# Substitutions in a nanobody designed against a plant pentatricopeptide repeat protein

The target is a pentatricopeptide repeat-containing protein from Mesangiospermae.

Target sequence: MKEARIALNGYTYNGLIYFLVKSGFDGETMEVYNAMAADGVVPTVRTYSMLMLTFGKRRDTETVVGLLGEMDARGVRPNVYSYTICIRVLGQAGRLEEAYRILCKMKEEGCKPDVVTNTVLIQILCDADQLDDAKDVFWKMKASDQKPDRVTYTTLLDKCGNDGDSRSVSEI

Starting nanobody, numbered sequentially along the chain: QVQLVESGGGLVQVGGSLRLSCVVSGSTFRNATVGWYRQAPGKRREMVADINLFGTKFYAGSVKGRFTISRDNAKKTSYLQMNNVKPEDTGVYYCRLVGAGSYWGQGTQVTVSS

Folding the sequences together gives this model.
């Protein structure tokens, strides 16, 4: 009975947090989060990912980084999605070196970057005028049979065209 | 570099109180989770309490209702108020800071005597 109540409360808390976060009720979201902690319910990867996504959309980089650290504190192992949100938000904030550190941590934890992660990397590197690094990621994707999507091709071609790199344009 | 300095450990009688402090330097504090762990002789290090970037507090079941964690972001300091201490609370108490990286203090000994 106690274990079933804890599991039901976790499912309910996760659903409430999702709704409140999507609706922008930050104060209420934190009240529910605090109640979850008081009931001894361990936050899930989904709970953290929803918070990270929402604060990431608001460009609140420090909160996103802090949430990744809290996952470690709770013993909740980040997945590819969690790391990718953090990398994207750091890149959008111009904090490329920190984004690389998160990428290194991701790999050290045995979490391999996927197509989405590499697409995000290419985008943030292009936005930071690091075209050579962005091309390296692109070719590594192709060498590993990860298929870059149309947006990835468009992003690189637009950046290469704007920089006058006709050789890279023809190769891509 | 990041340094965590614990203080306030020592000898305390059963049922007594003790306040531990952890001062952090060389790192962003406000967005990090700061916490207290303990290790008794022959046992694994265990979480006691932590407090996240939002001020949400988490406690191990064995200390809930007896221990209170807090943080002062202006002083980059975390406190652990230990009330009604028991012999099983004896151990080395470590401060941990988790944010972009994870850092540990050197620990402070707490000994509960009858």
């Amino acid at each position: 009975m106690k274990e079933a109540r804890i599991a039901l409360n976790g499912y309910t808390y996760n659903g409430l947090i999702y709704f409140l976060v999507k609706s922008g009720f930050d104060g209420e979201t934190m009240e529910v989060y605090n109640a979850m902690a008081a009931d001894g319910v361990v936050p899930t990867v989904r709970t953290y990912s929803m918070l990270m996504l929402t604060f990431g959309k608001r460009r609140d980089t420090e909160t996103v980084v802090g949430l990744l650290g809290e996952m470690d504190a709770r013993g909740v192992r980040p997945n590819v999605y969690s790391y990718t949100i953090c990398i994207r938000v750091l890149g959008q904030a111009g904090r490329l070196e920190e984004a690389y550190r998160i990428l290194c941590k991701m790999k050290e934890e045995g979490c391999k970057p996927d197509v989405v992660t590499n697409t995000v990397l290419i985008q943030i590197l292009c936005d930071a005028d690091q075209l050579d690094d962005a091309k390296d990621v692109f070719w590594k994707m192709k060498a590993s049979d990860q298929k870059p999507d149309r947006v990835t091709y468009t992003t690189l071609l637009d950046k290469c065209g704007n920089d006058g790199d006709s050789r890279s344009v023809s190769e891509i | 570099q990041v340094q965590l300095v614990e203080s306030g450990g020592g000898l305390v009688q059963v049922g007594g109180s003790l306040r531990l402090s952890c001062v952090v330097s060389g790192s962003t504090f406000r967005n990090a989770t700061v916490g207290w762990y303990r290790q008794a002789p022959g046992k694994r290090r265990e979480m006691v309490a932590d407090i996240n970037l939002f001020g949400t507090k988490f406690y191990a079941g064995s200390v809930k209702g007896r221990f209170t964690i807090s943080r002062d972001n202006a002083k980059k300091t975390s406190y652990l108020q230990m009330n009604n201490v028991k012999p099983e609370d004896t151990g080395v108490y470590y401060c941990r800071l988790v944010g972009a990286g994870s850092y540990w203090g050197q620990g402070t000994q707490v000994t509960v005597s009858s």

All structures and binding effects described here are computed predictions, not experimental measurements.

## 1. Asn31His

Asn31His, in CDR1, raises predicted affinity. Asn31 packs against target Glu62 and hydrogen-bonds to it, including to its backbone. His31 keeps only the packing, and binder Leu53 loses contact with target Gly66, so the contacts do not explain the gain. This variant becomes the parent.

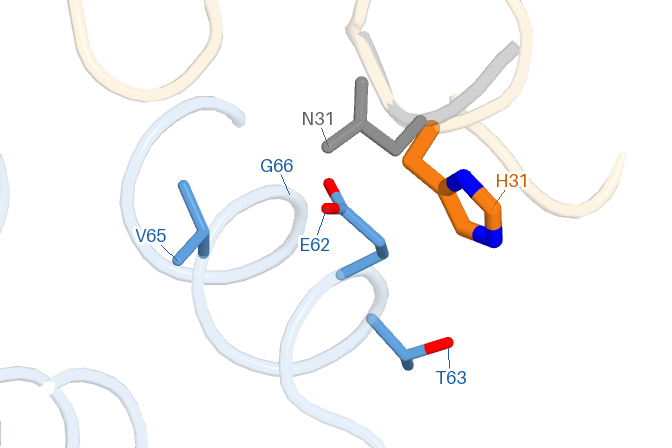
Asn31His near target Glu62, Thr63, Val65 and Gly66, with the old side chain in gray, the new one in orange and target residues in blue. Each close-up shows one of several predicted models, with close polar atoms joined by dashes; the text goes by what most predictions agree on, which may be fewer bonds.

## 2. Phe58Gly

Phe58Gly, in CDR2, is strongly disfavored by the calculation. The parent's ring rests against target Ala37 and Arg74, whereas the variant has no reliable binding pose. Glycine removes that packing surface and may also loosen the backbone. Phe58 stays.

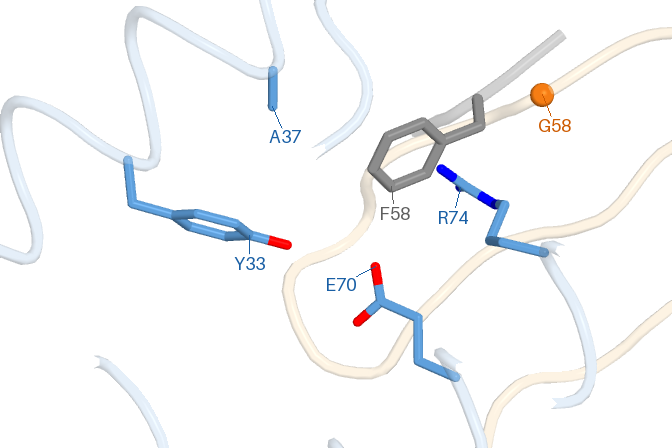
Phe58Gly beside target Tyr33, Ala37, Glu70 and Arg74.

## 3. Asp50Glu and Asn52Ser

With Asp50Glu and Asn52Ser in CDR2, predicted binding is much weaker. In the parent, Asp50 forms a salt bridge with target Arg74, and Asn52 packs on and hydrogen-bonds to target Glu70. The variant cannot be placed with confidence. A longer acid or a shorter polar group could upset this arrangement, but their effects are not separable. Neither is kept.

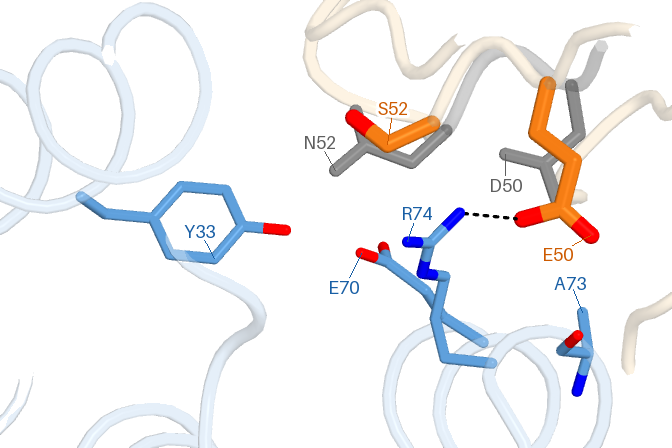
Asp50Glu and Asn52Ser with target Tyr33, Glu70, Ala73 and Arg74.

## 4. Leu53Ala

Leu53Ala, in CDR2, is predicted to be severely damaging. Leu53 packs against target Thr63, and the alanine variant yields no dependable pose. A methyl group is probably too short to reach this helix, and the parent is retained.

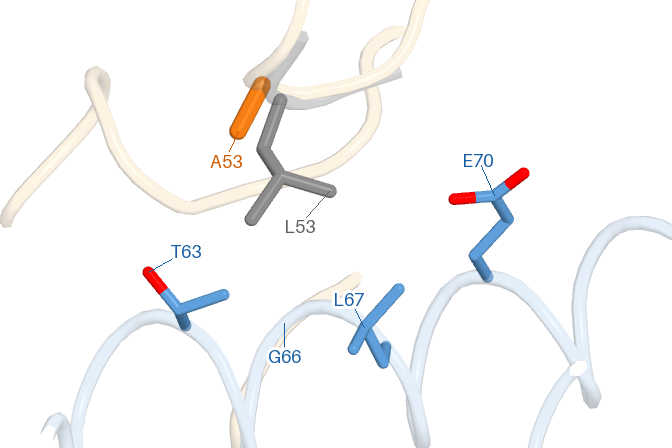
Leu53Ala facing target Thr63, Gly66, Leu67 and Glu70.

## 5. Phe54Tyr and Ser102Phe

The variant combining Phe54Tyr in CDR2 with Ser102Phe in CDR3 greatly underperforms in silico. Phe54 sits in a largely nonpolar pocket of target Met30, Phe55, Thr63 and Leu67, while Ser102 only grazes target Asp72. No credible pose emerges. Burying a hydroxyl in that pocket could be costly, although the added bulk at binder position 102 may also contribute. Both are discarded.

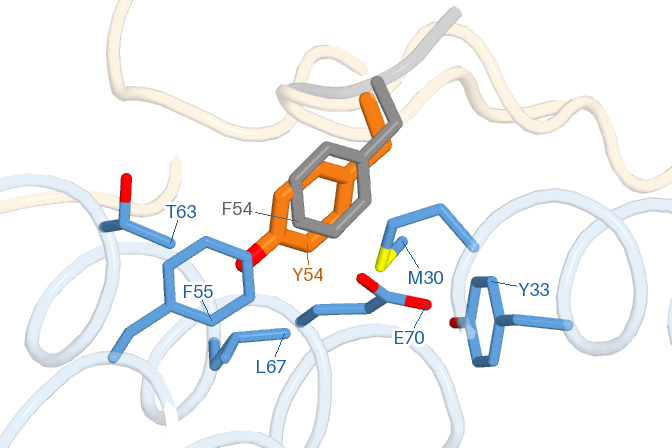
Phe54Tyr, overlaid on the parent's pose, among target Met30, Tyr33, Phe55, Thr63, Leu67 and Glu70.

## 6. Ser102Thr

Ser102Thr leaves predicted affinity essentially unchanged. Threonine, like serine, only brushes target Asp72. Elsewhere, binder His31 and Leu53 gain packing on target Thr63 and Gly66, respectively, and binder Thr33 hydrogen-bonds to target Glu70, without evident benefit. The parent stands.

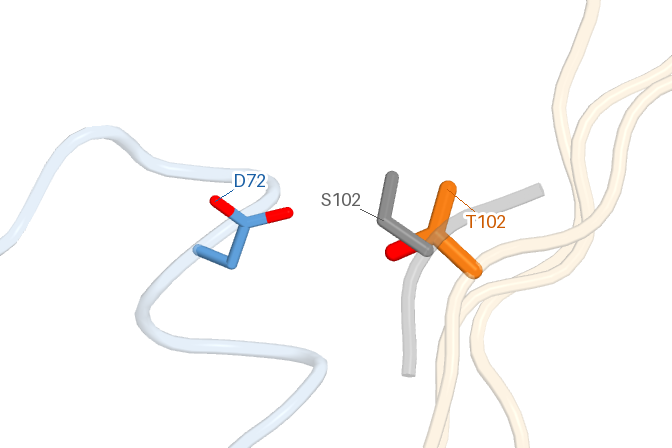
Ser102Thr next to target Asp72.

## 7. Leu53Gln, Val98Ala and Ala100Leu

Leu53Gln, together with Val98Ala and Ala100Leu in CDR3, is predicted to be advantageous. Gln53 preserves the packing on target Thr63 and adds a hydrogen bond to its backbone. Ala98 gives up valine's packing on target Gly69 and Asp72, only skimming Gly69 and Ala73. Leu100 packs against target Val65, Glu98 and Ile102, where alanine made little contact. The added hydrogen bond and nonpolar coverage are both plausible contributors. All three substitutions pass into the new parent.

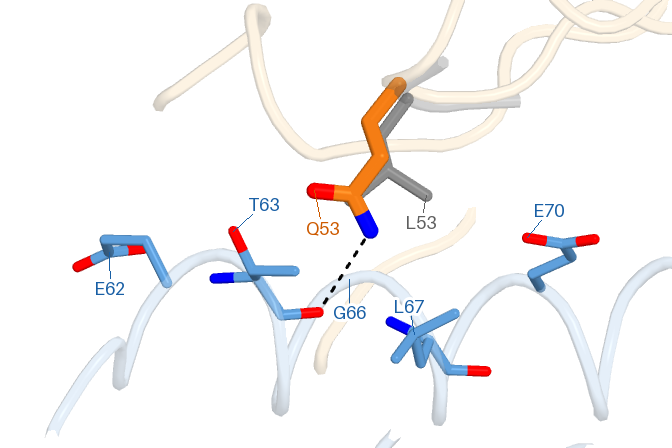
Leu53Gln alongside target Glu62, Thr63, Gly66, Leu67 and Glu70.

## 8. Ala98Gly and Gly99Arg

Predicted affinity falls sharply with Ala98Gly and Gly99Arg in CDR3. Both parent residues lightly touch the target helix around Gly69, and the variant's pose is unresolved. Arginine may not fit so near the helix, or the relocated glycine may reshape the loop. The pair is dropped.

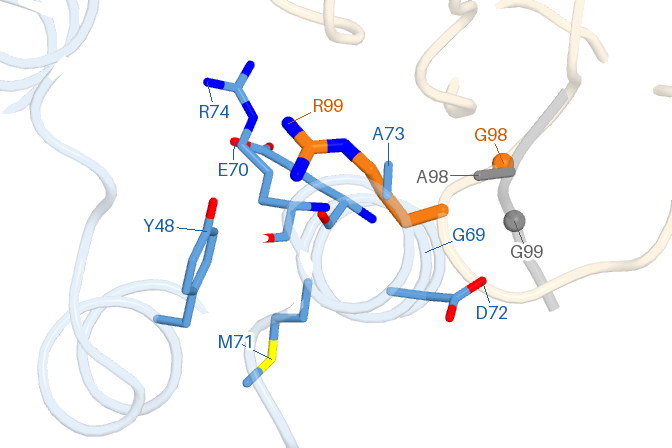
Ala98Gly and Gly99Arg, overlaid on the parent's pose, near target Gly69, Glu70, Asp72 and Ala73.

## 9. Phe58Tyr and Ala98Pro

Phe58Tyr with Ala98Pro is disfavored by the calculation. Tyr58 keeps the ring's contact with target Arg74 but loses that with Gly40. Pro98 packs on target Asp72 and Ala73, and the backbone of binder Gly99 hydrogen-bonds to Asp72. Binder Leu100 moves from target Val65 and Glu98 toward Arg101 and Lys105, a less hydrophobic setting that may offset these gains. The parent is unchanged.

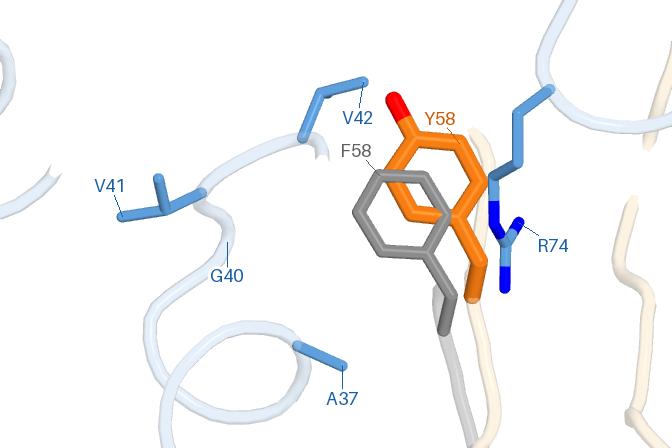
Phe58Tyr with target Ala37, Gly40, Val41, Val42 and Arg74.

## 10. Phe58Gln and Gly99Pro

Phe58Gln and Gly99Pro together make predicted binding far weaker. Gln58 still meets target Arg74 but not Gly40, and Pro99 makes only marginal contact with target Gly69. Binder Thr56 trades packing on target Tyr33 for a backbone hydrogen bond to Arg74. Loss of the aromatic ring, a constrained CDR3 backbone, or both could be responsible. Neither substitution is adopted.

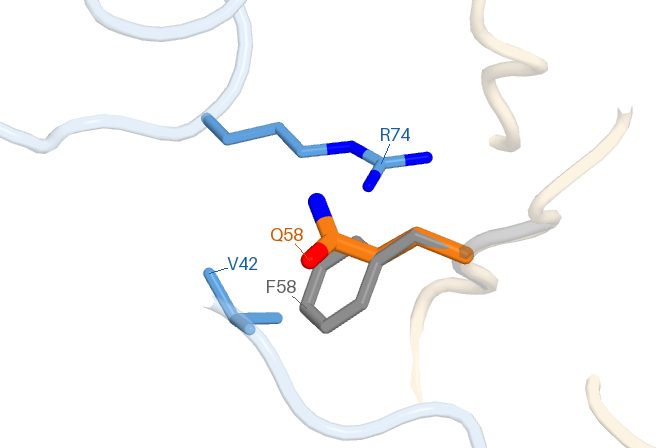
Phe58Gln near target Val42 and Arg74, with the parent overlaid on the variant's pose.

## 11. Thr28Asn

Thr28Asn, in CDR1, is predicted to be neutral. Thr28 has no consistent target contact, whereas Asn28 hydrogen-bonds to target Glu62. A bond at the interface edge may do little more than replace bonds to water. The parent keeps Thr28.

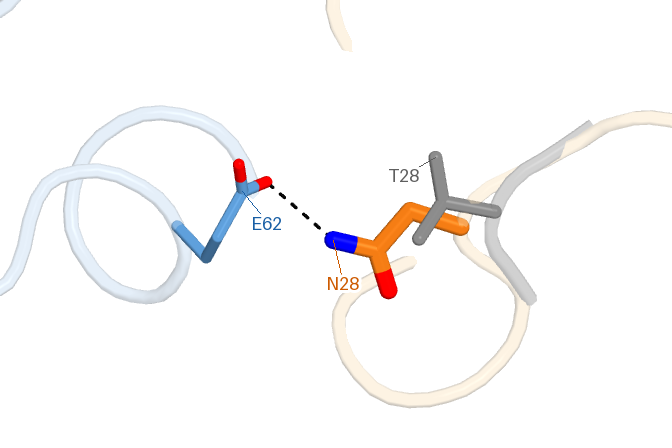
Thr28Asn beside target Glu62.

## 12. Phe58Tyr

Phe58Tyr alone is predicted to be tolerated, with no clear gain. Phenylalanine packs on target Gly40 and Arg74, whereas tyrosine packs on Ala37, Val42 and Arg74 and hydrogen-bonds to the Val41 backbone. Either ring appears adequate, which points to Ala98Pro as the likelier liability in variant 9. Phe58 is retained.

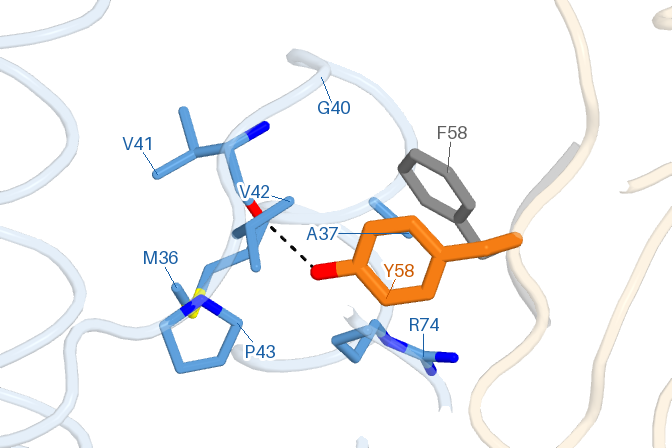
Phe58Tyr against target Ala37, Gly40, Val41, Val42 and Arg74.

## 13. Lys57Leu

Lys57Leu, in CDR2, performs much like the parent in silico. Both side chains scarcely reach target Ala37, so exchanging a charge for a hydrophobic group probably matters little here. The substitution is not carried forward.

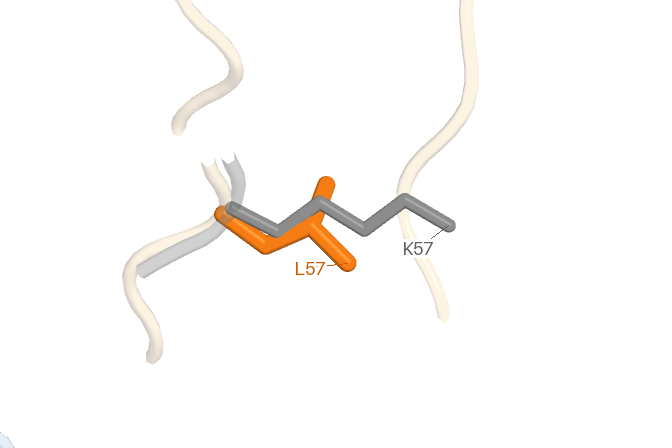
Lys57Leu, with no target residue close enough to be drawn.

## 14. Asn52Gly, Gln53His and Gly99Ser

Asn52Gly, Gln53His and Gly99Ser in combination lower predicted affinity substantially. Gly52 loses asparagine's hydrogen bonds to target Tyr33 and Glu70 and its packing on Glu70. His53 leaves target Thr63 and bonds to Glu70 through its own backbone, while Ser99 remains marginal. Binder Thr56 loses its hydrogen bond to target Asn34. New contacts from binder Phe54 to target Tyr33 and from the Thr56 backbone to Arg74 apparently fail to compensate. The parent remains.

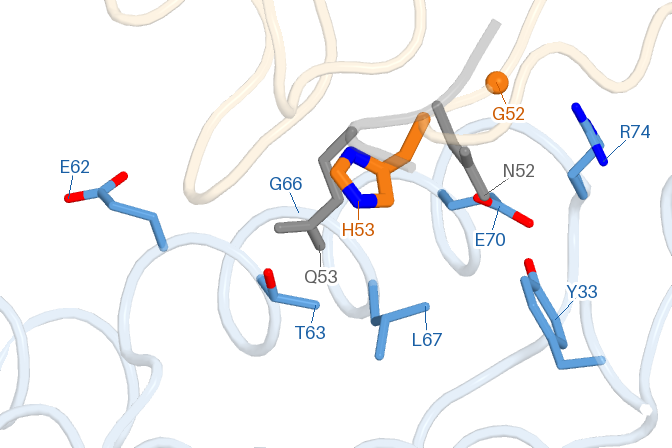
Asn52Gly and Gln53His near target Tyr33, Thr63, Glu70 and Arg74.

## 15. Asn52Thr and Thr56Asn

With Asn52Thr and Thr56Asn in CDR2, predicted binding is stronger. Thr52 keeps the packing on target Glu70 without asparagine's hydrogen bonds, suggesting that these are dispensable. Asn56 maintains the hydrogen bond to target Asn34 and packs on Ala37 instead of Tyr33, which binder Phe54 now contacts. The pair may seat the loop more snugly, though neither can be credited alone. This variant is the new parent.

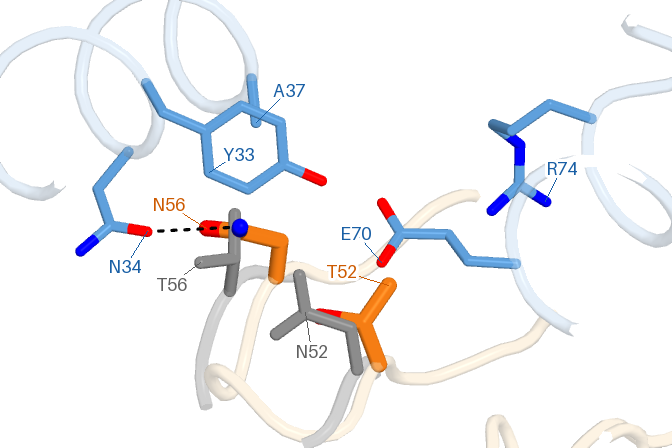
Asn52Thr and Thr56Asn with target Tyr33, Asn34, Ala37, Glu70 and Arg74.

## 16. Thr28Asn, Phe58Tyr and Gly101Asp

Adding Thr28Asn, Phe58Tyr and the CDR3 substitution Gly101Asp has little net effect on predicted affinity. Asn28 again hydrogen-bonds to target Glu62, and Tyr58 preserves packing on target Arg74. Asp101 forms a salt bridge with target Arg101, where glycine had no steady contact, but binder Leu100 loses its packing on target Val65. These changes may cancel, and none is kept.

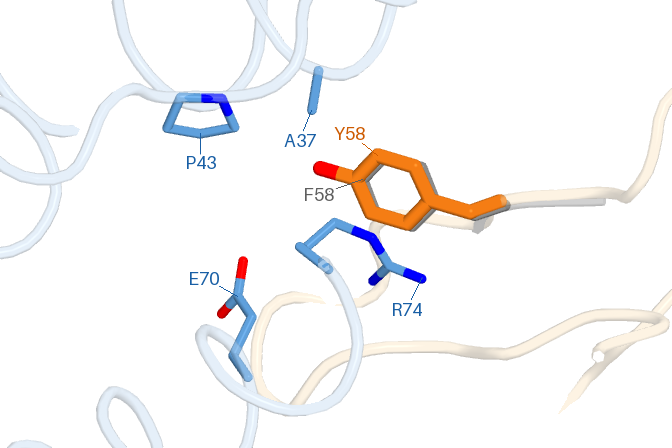
Phe58Tyr near target Ala37, Pro43, Glu70 and Arg74.

## 17. Phe54Ile

Phe54Ile is heavily disfavored by the calculation. Phe54 contacts target Met30, Tyr33, Phe55, Thr63 and Leu67, whereas isoleucine reaches only Tyr33 and Asn34. Binder Gln53 also loses packing on target Thr63, and binder Asn56 its hydrogen bond to Asn34. Hydrophobicity alone seems insufficient, as the pocket probably needs the ring's length and flat shape. Phe54 stays.

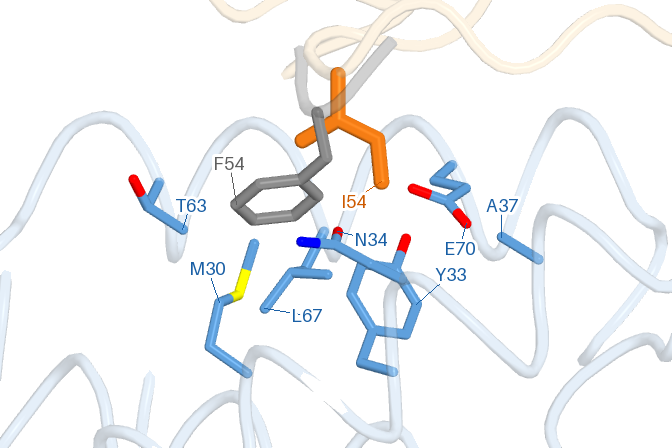
Phe54Ile among target Met30, Tyr33, Asn34, Thr63 and Leu67.

## 18. Phe54Val, Gly99Ala and Leu100Val

The variant carrying Phe54Val, Gly99Ala and Leu100Val underperforms markedly in silico. Val54 sits outside the pocket, on target Tyr33 and Ala37. Ala99 remains marginal, and Val100 keeps target Val65 and Ile102 but loses Glu98. Binder Gln53 and Asn56 lose their bonds to target Thr63 and Asn34, while new packing appears on target Gly40, Val42 and Ala73. The resemblance to variant 17 suggests that removing the ring is a major cause. The parent is retained.

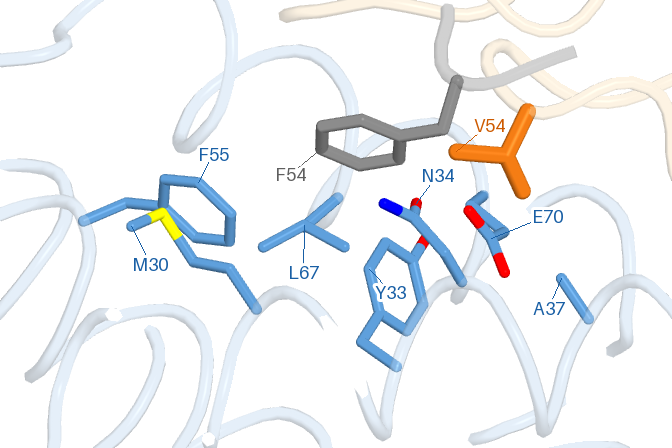
Phe54Val with target Met30, Tyr33, Ala37, Phe55 and Leu67.

## Final design and interface preferences

The best design is variant 15, carrying Asn31His, Asn52Thr, Leu53Gln, Thr56Asn, Val98Ala and Ala100Leu. Its predicted binding is much stronger than that of the starting nanobody, and its interface is modelled with confidence.

Final sequence: QVQLVESGGGLVQVGGSLRLSCVVSGSTFRHATVGWYRQAPGKRREMVADITQFGNKFYAGSVKGRFTISRDNAKKTSYLQMNNVKPEDTGVYYCRLAGLGSYWGQGTQVTVSS

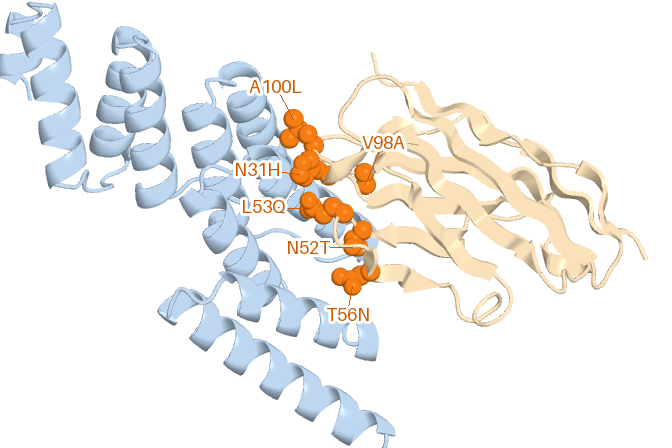
The final complex, with the target in pale blue, the binder in pale orange and side chains that differ from the start as orange spheres.

The predictions favor an interface centered on CDR2. Binder position 54 is best served by phenylalanine, filling the pocket of target Met30, Tyr33, Phe55, Thr63 and Leu67. Position 58 suits either phenylalanine or tyrosine against target Arg74, and position 53 a side chain long enough to pack on target Thr63, such as glutamine. Threonine at 52 and asparagine at 56 are favored as a pair, packing on target Glu70 and hydrogen-bonding to Asn34, respectively.

Outside CDR2, the calculation favors His31 against target Glu62 and, as part of a combined change, a small Ala98 over target Gly69 with Leu100 on target Val65 and Ile102. Salt bridges from binder Asp50 and Arg96 to target Arg74 and Asp72 persist, although neither is tested in isolation.

The predictions argue against a branched aliphatic residue at binder position 54, truncation at 53 or 58 and, less certainly, proline at 98. Every variant replacing binder Gly99 is also strongly disfavored, though always alongside other substitutions. Additional polar contacts at the interface edge bring no clear predicted gain.